A phenylalanine sat at the very end of the target chain, offering its aromatic ring beside a patch of helices and loops. The target was the dihydrolipoyllysine-residue acetyltransferase component of an archaeal pyruvate dehydrogenase complex.

Its sequence read: MVRTVKISGVRKGIADRLAFSMRTSIPVTLMTTFQADNLFNAYRQMKSVAGDMAPSITSILVHICSQVLRKWDEFNAIIEGDEIKIMDEVNIAVAVDTPRGLFAPVIRNADRLKLAEIELALRSLTEKAVTGKITYGELSGHTFTITNLGSEGVTYFTPVINPPAISILGVGTIQKSGEGMIGHLSLVFDHRAVDGAPAARFLAEIRKAVESFTQPAF

The starting design was an 88-residue minibinder: RRRRRRRRSGASPSTQRRRRKLLRSMLKRFRDNGNFDDPDPDDREIFFALALALVNQFDDPEERARYRKKVEKAYDSGDFRDLLAELQ

Co-folded model of the target and the binder:
Amino acid sequence: MVRTVKISGVRKGIADRLAFSMRTSIPVTLMTTFQADNLFNAYRQMKSVAGDMAPSITSILVHICSQVLRKWDEFNAIIEGDEIKIMDEVNIAVAVDTPRGLFAPVIRNADRLKLAEIELALRSLTEKAVTGKITYGELSGHTFTITNLGSEGVTYFTPVINPPAISILGVGTIQKSGEGMIGHLSLVFDHRAVDGAPAARFLAEIRKAVESFTQPAF
Amino acid sequence: RRRRRRRRSGASPSTQRRRRKLLRSMLKRFRDNGNFDDPDPDDREIFFALALALVNQFDDPEERARYRKKVEKAYDSGDFRDLLAELQ
């Protein structure tokens, strides 16, 4: 007997959003590695000092991307109808997997927050998503999205663009490579809004910022 | 009409207690790593930044101001024992 599970509730919302994104955008994926030694060492030092309060790798990437997006405002954009809107605010959605489903809560004005503030915001939004207290307002208004599957062991993947934003950054695992550490990034962009060479340079700026990360102003 | 109360973030007393508990935990870890006697400069900067960010989320303005001053004083002096005593 075939077992049937209906696409309903939260799963239907996810399915409809993903179908809309793939139907309306022209996604192109760029993939790169980064030297992760500095990032990993900085993370370990913060963990040694702060334990459970230490900023996560995801929070560090939110911080880094928020600063790069200020310089590369063409990637801080949304598509609505026939318009590409380059946004003043840098609002970064972060994908969160919960027992209630997949959410992407939004850290508003991430470029104006210190790393510690980003971590605390992410913790608050994650708790709300897990406990069912997340609001629609906290799930909307993003200009960019970060999704991290590194803890699941994934290196590269092709995340679906989170509309109406024009790009999404996938963060892969950090793993040993020789005597050092290497990480993985996958940038998916909507070719309706930006071209490949600018997207490659944008990704390279993110890579450089991650590779040089040591101890930001908190 | 009711007098207007100071605007609050909506946090409960249990949320405020949790935030103080987190600060206490960070401070004890900082002590256990030897930083009360011979503070590592990088550890000191990391602790200060995270402690200040956490205190800035305290809902009670009086408590927020008091702990902010204590965190700043501890950072400036290098003596964290008064801050730890306050959190107990």

Every structure and every shift in binding came from computation, with nothing measured.

At the start, the binder's first helix lay along target Ser48 to Met53 and made a salt bridge to Glu127. Its second helix reached target Val49, Ala116, Leu120 and that terminal Phe218, among others. Each trial altered the best design so far, the incumbent.

The first trial combined L22I and D43M. Binder Leu22, in the first helix, had rested on target Met53, and binder Asp43, in the second, on target Val49. The predicted effect on binding, judged against the incumbent, was a reduction. No reliable bound arrangement emerged, so contacts could not explain it.

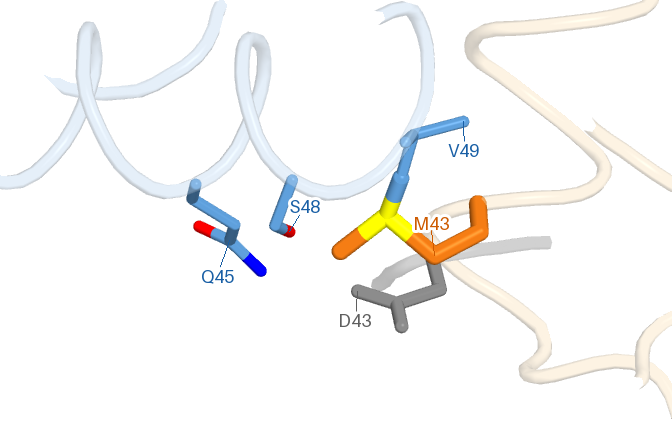
D43M, with the old side chain gray, the new one orange, and target Gln45, Ser48 and Val49 blue. In every panel, a dashed line is a polar contact in that particular model; the text follows the consensus of the predictions, so the two can differ.

Next came R29P and I46N. Binder Arg29 had lain along target Val49 to Gly51, and binder Ile46 against target Gln45, Met46, Val49 and Phe218. I'd call this pair a heavy loser for predicted binding. The binder found no definite placement. Proline may have disrupted the first helix, and asparagine may have suited a largely greasy patch poorly.

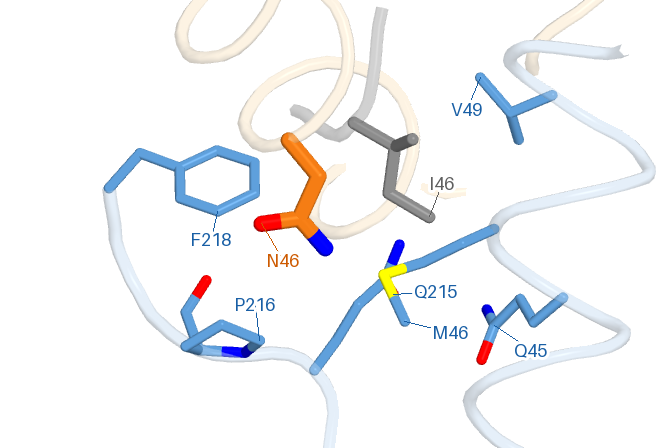
I46N beside target Gln45, Met46, Val49 and Phe218.

The third trial made L22N and N33K in the first helix, where Leu22 had touched target Met53 and Asn33 had hydrogen-bonded to the backbone of target Ser48. Per the model, the pair probably enhanced recognition of the target, and both were kept. Binder Asn22 still touched target Met53, while binder Lys33 bonded to and leaned on target Ser48, which binder Arg29 now reached too. That fuller grip may explain the gain.

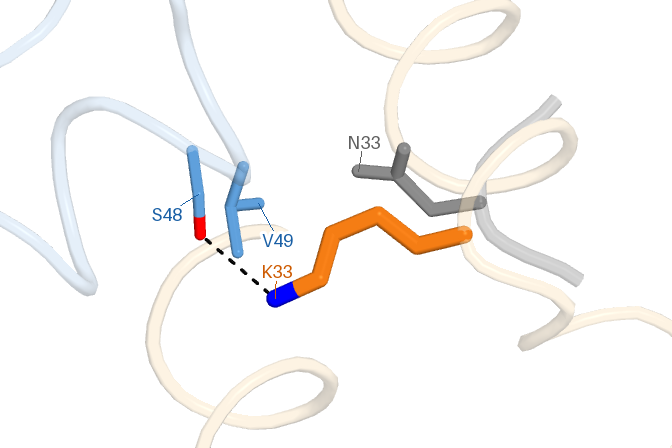
N33K beside target Ser48 and Val49.

M26A and R29H followed in the same helix. Binder Met26 had covered target Ala50 and Met53, and binder Arg29 target Ser48 to Gly51. The computed effect on binding was a large reduction. The complex was poorly defined, perhaps because two shorter side chains left that stretch uncovered.

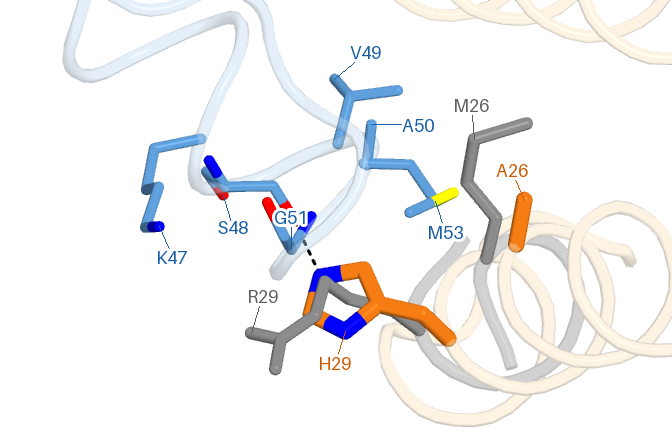
M26A and R29H along target Lys47 to Gly51 and Met53.

The fifth trial made A49S and L50V in the second helix. Binder Ala49 had touched target Phe218, and binder Leu50 target Pro55 and Ala116. I'd call these a predicted winner, and both carried forward. Binder Ser49 only grazed the target, and Val50 shifted to target Ala50. Binder Glu45 now touched target Ala217 and hydrogen-bonded to the backbone of Phe218, a residue that binder Phe48 also reached. This hold on the tail seemingly outweighed contacts lost by binder Arg29 and Ile46.

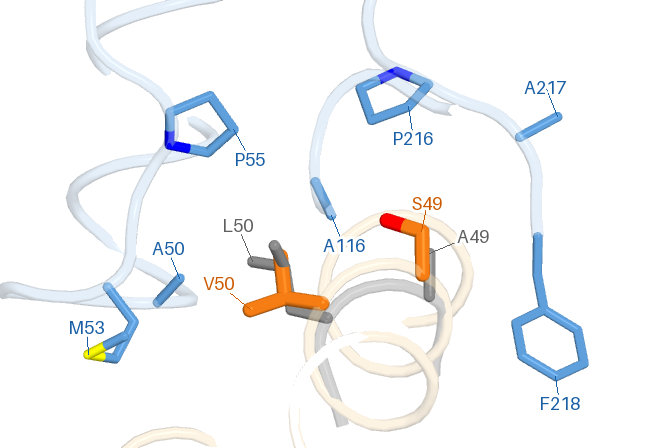
A49S and L50V among target Ala50, Pro55, Ala116 and Phe218.

Then came E45F and N56H, also in the second helix. Binder Glu45 had held the target's tail, while binder Asn56 had skimmed target Glu117. Per the model, recognition was probably much impaired. Binder Phe45 lay against target Phe218 without the hydrogen bond, and binder His56 made no lasting contact. Ring packing may have been a poor replacement for that bond.

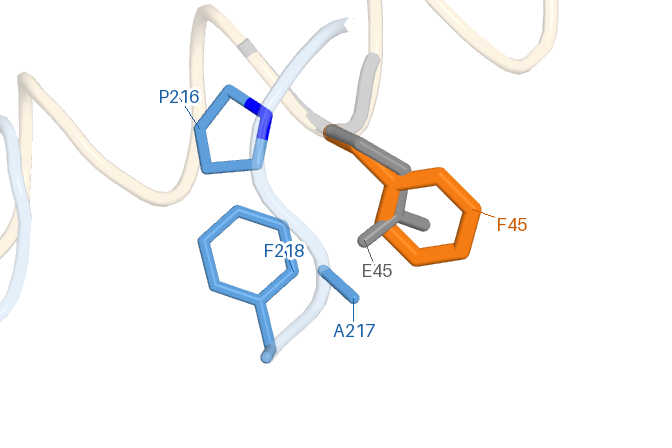
E45F beside target Pro216, Ala217 and Phe218.

The seventh trial paired R29N with E45Q, replacing the arginine on target Ser48, Val49 and Gly51 and the glutamate on the target's tail. The expected effect on binding was a reduction. Binder Asn29 bonded to the backbone of target Ser48 and Val49, and binder Gln45 touched target Phe218 without bonding. Losing the arginine's packing or the glutamate's bond could account for it.

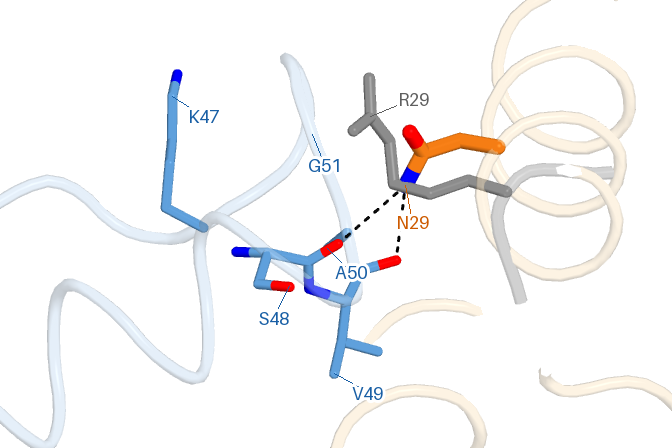
R29N along target Lys47 to Gly51.

F48L and L54P changed two second-helix residues, Phe48 on target Phe218 and Leu54 on target Met53 and Leu120. I'd call them a big loser for modelled binding. No dependable complex formed, and I suspected the proline, which cannot donate the backbone hydrogen bond that a helix needs.

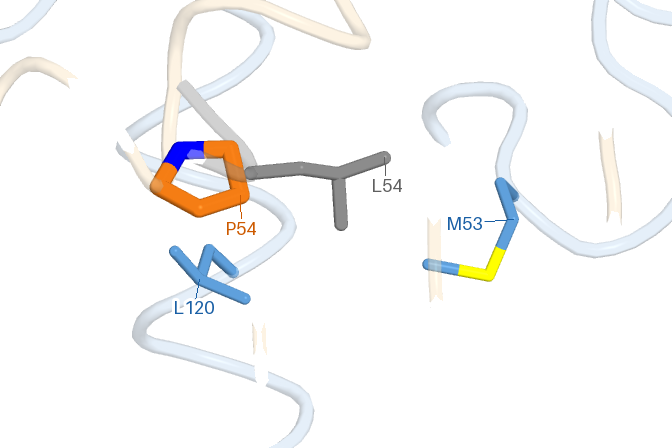
L54P beside target Met53 and Leu120.

The ninth trial made D42T, D43Y, E45R and A53T. Binder Asp42 had brushed target Gln45, while binder Asp43 had bonded to it and touched target Val49. Binder Glu45 had held the tail, and Ala53 had sat on target Ala116 and Glu117. Per the model, the set probably impaired recognition severely. Binder Thr53 added target Leu120, but the hydrogen bonds from binder positions 33, 43 and 45 vanished, which likely mattered more.

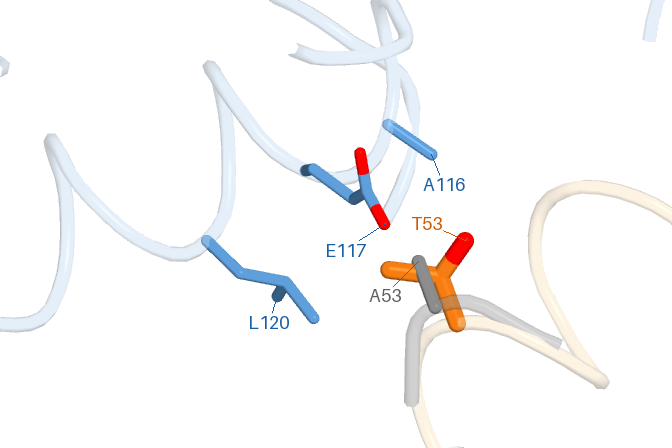
A53T beside target Ala116, Glu117 and Leu120.

D43P and E45Q then replaced the binder acids bonded to target Gln45 and Phe218. Their predicted effect on binding was a steep reduction. The binder's position became uncertain, plausibly because proline strained the helix while both bonds were put at risk.

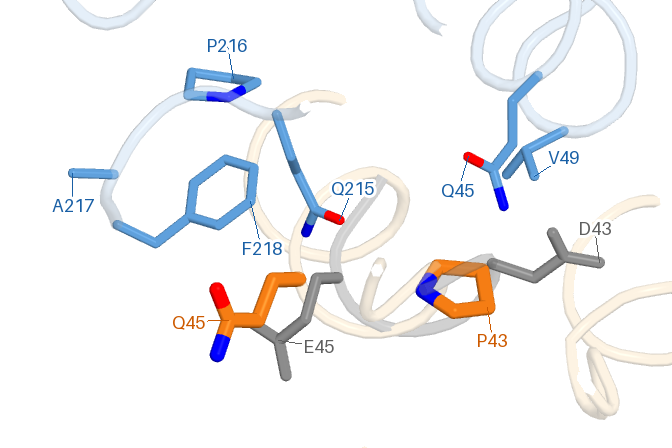
D43P and E45Q near target Gln45, Val49 and Phe218.

The eleventh trial brought R18Y, E45P, I46M and Q57L. In the incumbent, Arg18 of the first helix had no stable partner, Glu45 held the tail, Ile46 nestled among target Gln45, Met46, Val49 and Gln215, and Gln57 met target Leu120. I'd call this a major loser for predicted binding. With no trustworthy arrangement to inspect, another helical proline was only one possible cause.

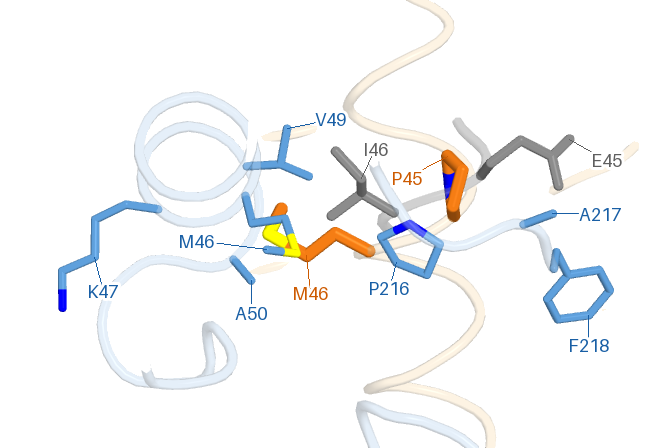
I46M and E45P, overlaid on the earlier design's pose, near target Met46, Val49 and Phe218.

Next were K33A, D43Y, F47Y and Q57V. Binder Lys33 and Asp43 had bonded to target Ser48 and Gln45 respectively, binder Phe47 had grazed target Val49, and binder Gln57 had touched target Leu120. Per the model, recognition probably suffered greatly. The binder had no clear seat, possibly because two polar anchors went at once.

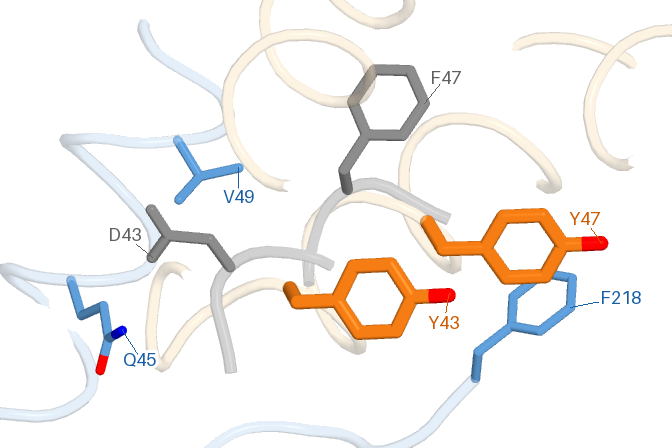
D43Y and F47Y, overlaid on the earlier design's pose, near target Gln45, Val49 and Phe218.

The thirteenth trial, D43I with E45K, returned to the acids bonded to target Gln45 and Phe218. The computed effect on binding was a large reduction. Binder Ile43 and Lys45 touched target Val49 and Phe218, but neither bonded, and binder Lys33 let go of target Ser48. Packing alone seemed insufficient here.

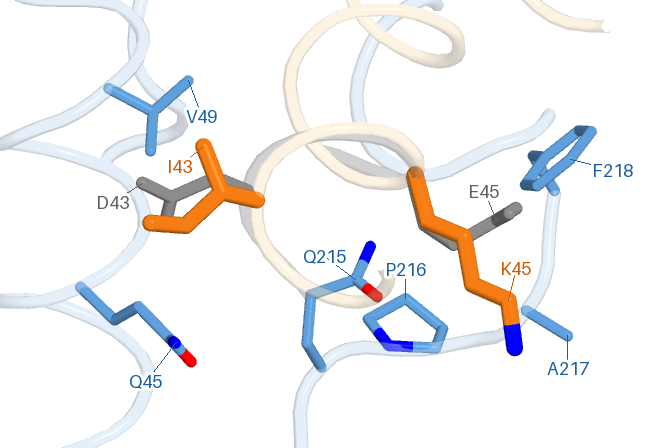
D43I and E45K near target Gln45, Val49 and Phe218.

E45K was then paired with A53T, changing the glutamate on the target's tail and the alanine on target Ala116 and Glu117. I'd call that a loser for expected binding. Binder Thr53 again reached target Leu120, but binder Lys45 found no steady partner and binder Leu52 left target Phe218. A looser tail was the likely cost.

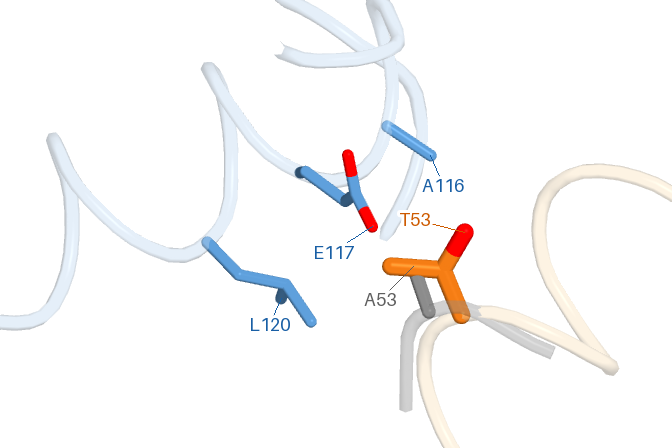
A53T facing target Ala116, Glu117 and Leu120.

The fifteenth trial made I46Y, F47A, A53L and L54F along the second helix. Binder Ile46 and, faintly, Phe47 had met the region around target Val49, while binder Ala53 had faced target Ala116, and binder Leu54 target Met53 and Leu120. Per the model, these probably impaired recognition sharply. No convincing fit appeared, and three larger side chains may have crowded the interface.

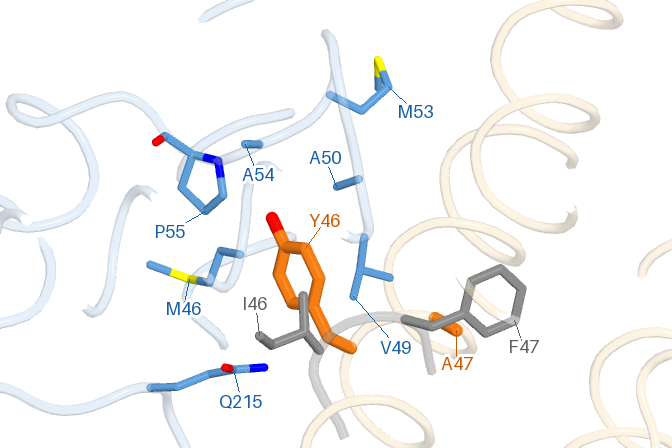
I46Y and F47A near target Met46, Val49, Ala50 and Met53.

Then came D43N, F48G, L54I and Y75V. Binder Asp43 had engaged target Gln45 and Val49, binder Leu54 target Met53 and Leu120, and both binder Phe48 and the third helix's Tyr75 had touched target Phe218. The predicted effect on binding was an improvement, and all four substitutions entered the incumbent. Binder Asn43 preserved the hydrogen bond, Ile54 kept target Met53, and Val75 kept target Phe218, which binder Gly48 scarcely reached. Binder Arg29 took over from Lys33 in bonding to target Ser48, binder Phe30 gained target Val49, and binder Glu45 pressed against target Phe218. Trimming two rings may have let the tail settle, though no substitution was tested alone.

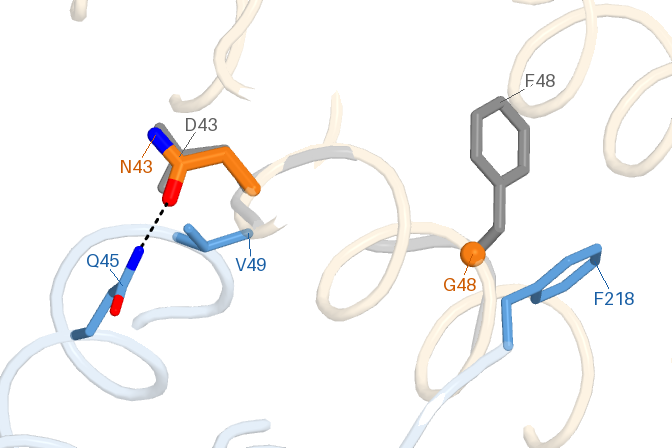
D43N and F48G near target Gln45, Val49 and Phe218.

The seventeenth trial made R29F and G48F. Binder Arg29 had bonded to the backbone of target Ser48 and touched Gly51, and binder Gly48 had skirted target Phe218. I'd call the pair a predicted loser. Binder Phe29 spread over target Ser48 to Gly51 without bonding, binder Phe48 made no consistent contact, and binder Leu52, Val71 and Glu72 all lost target Phe218. The restored ring may have disturbed that pocket.

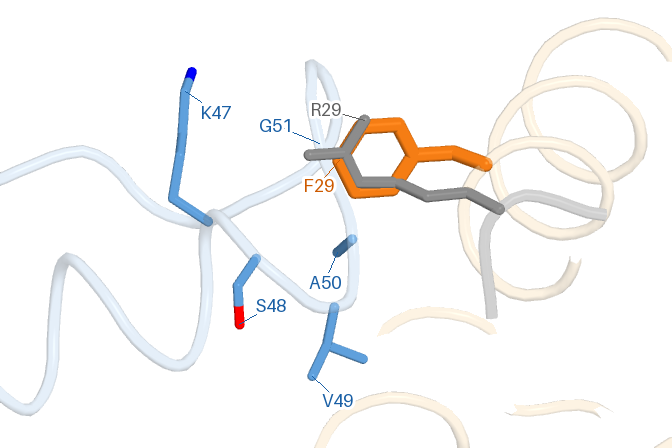
R29F along target Lys47 to Gly51.

The eighteenth trial combined F30A, V50A, I54V and E72R. Binder Phe30 had covered target Val49, binder Val50 target Ala50 and Met53, binder Ile54 that same methionine, and the third helix's Glu72 target Phe218. Per the model, recognition was probably far poorer. The binder could not be placed reliably, perhaps because three shortened side chains gave up too much hydrophobic surface.

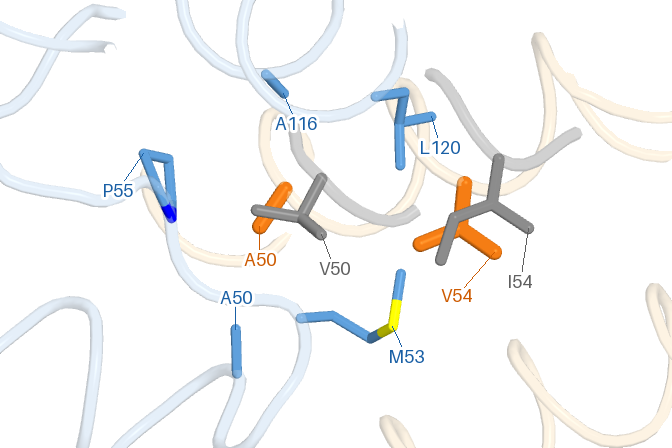
V50A and I54V, overlaid on the earlier design's pose, near target Ala50, Met53 and Leu120.

The best design was therefore that of the sixteenth trial, carrying L22N, N33K, D43N, F48G, A49S, L50V, L54I and Y75V. It had a well-defined modelled interface and was predicted to bind far better than the start.

Its sequence read: RRRRRRRRSGASPSTQRRRRKNLRSMLKRFRDKGNFDDPDPDNREIFGSVALAIVNQFDDPEERARYRKKVEKAVDSGDFRDLLAELQ

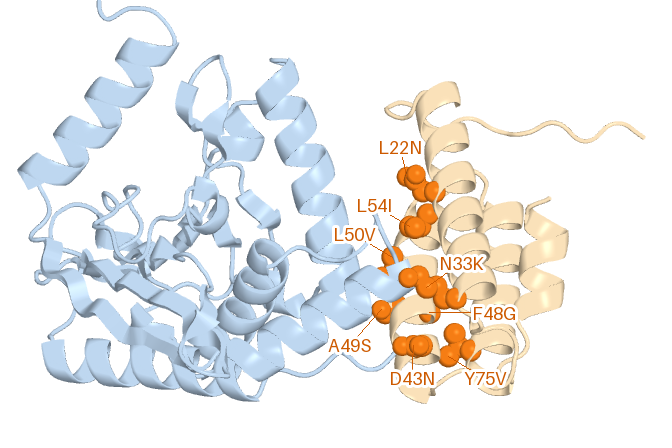
The final complex, with the target pale blue, the binder pale orange, and side chains that differ from the start as orange spheres.

So what did this target want? Substitutions always came in groups, so each preference was an inference. Around target Val49 to Met53, the predictions favored hydrophobic cover from binder Met26, Phe30, Ile46, Phe47, Val50 and Ile54, with a small Ala53 against target Ala116. Around target Phe218, they favored a pocket of binder Leu52, Val71, Glu72 and Val75, with little bulk at binder position 48.

They also favored polar anchors on the binder: Arg29 for the backbone of target Ser48, asparagine or aspartate at position 43 for target Gln45, and Glu45 for the backbone of target Phe218. They disfavored designs that put proline in the contacting helices, exchanged those hydrogen bonds for packing alone, or enlarged or shrank several of the central hydrophobic side chains at once.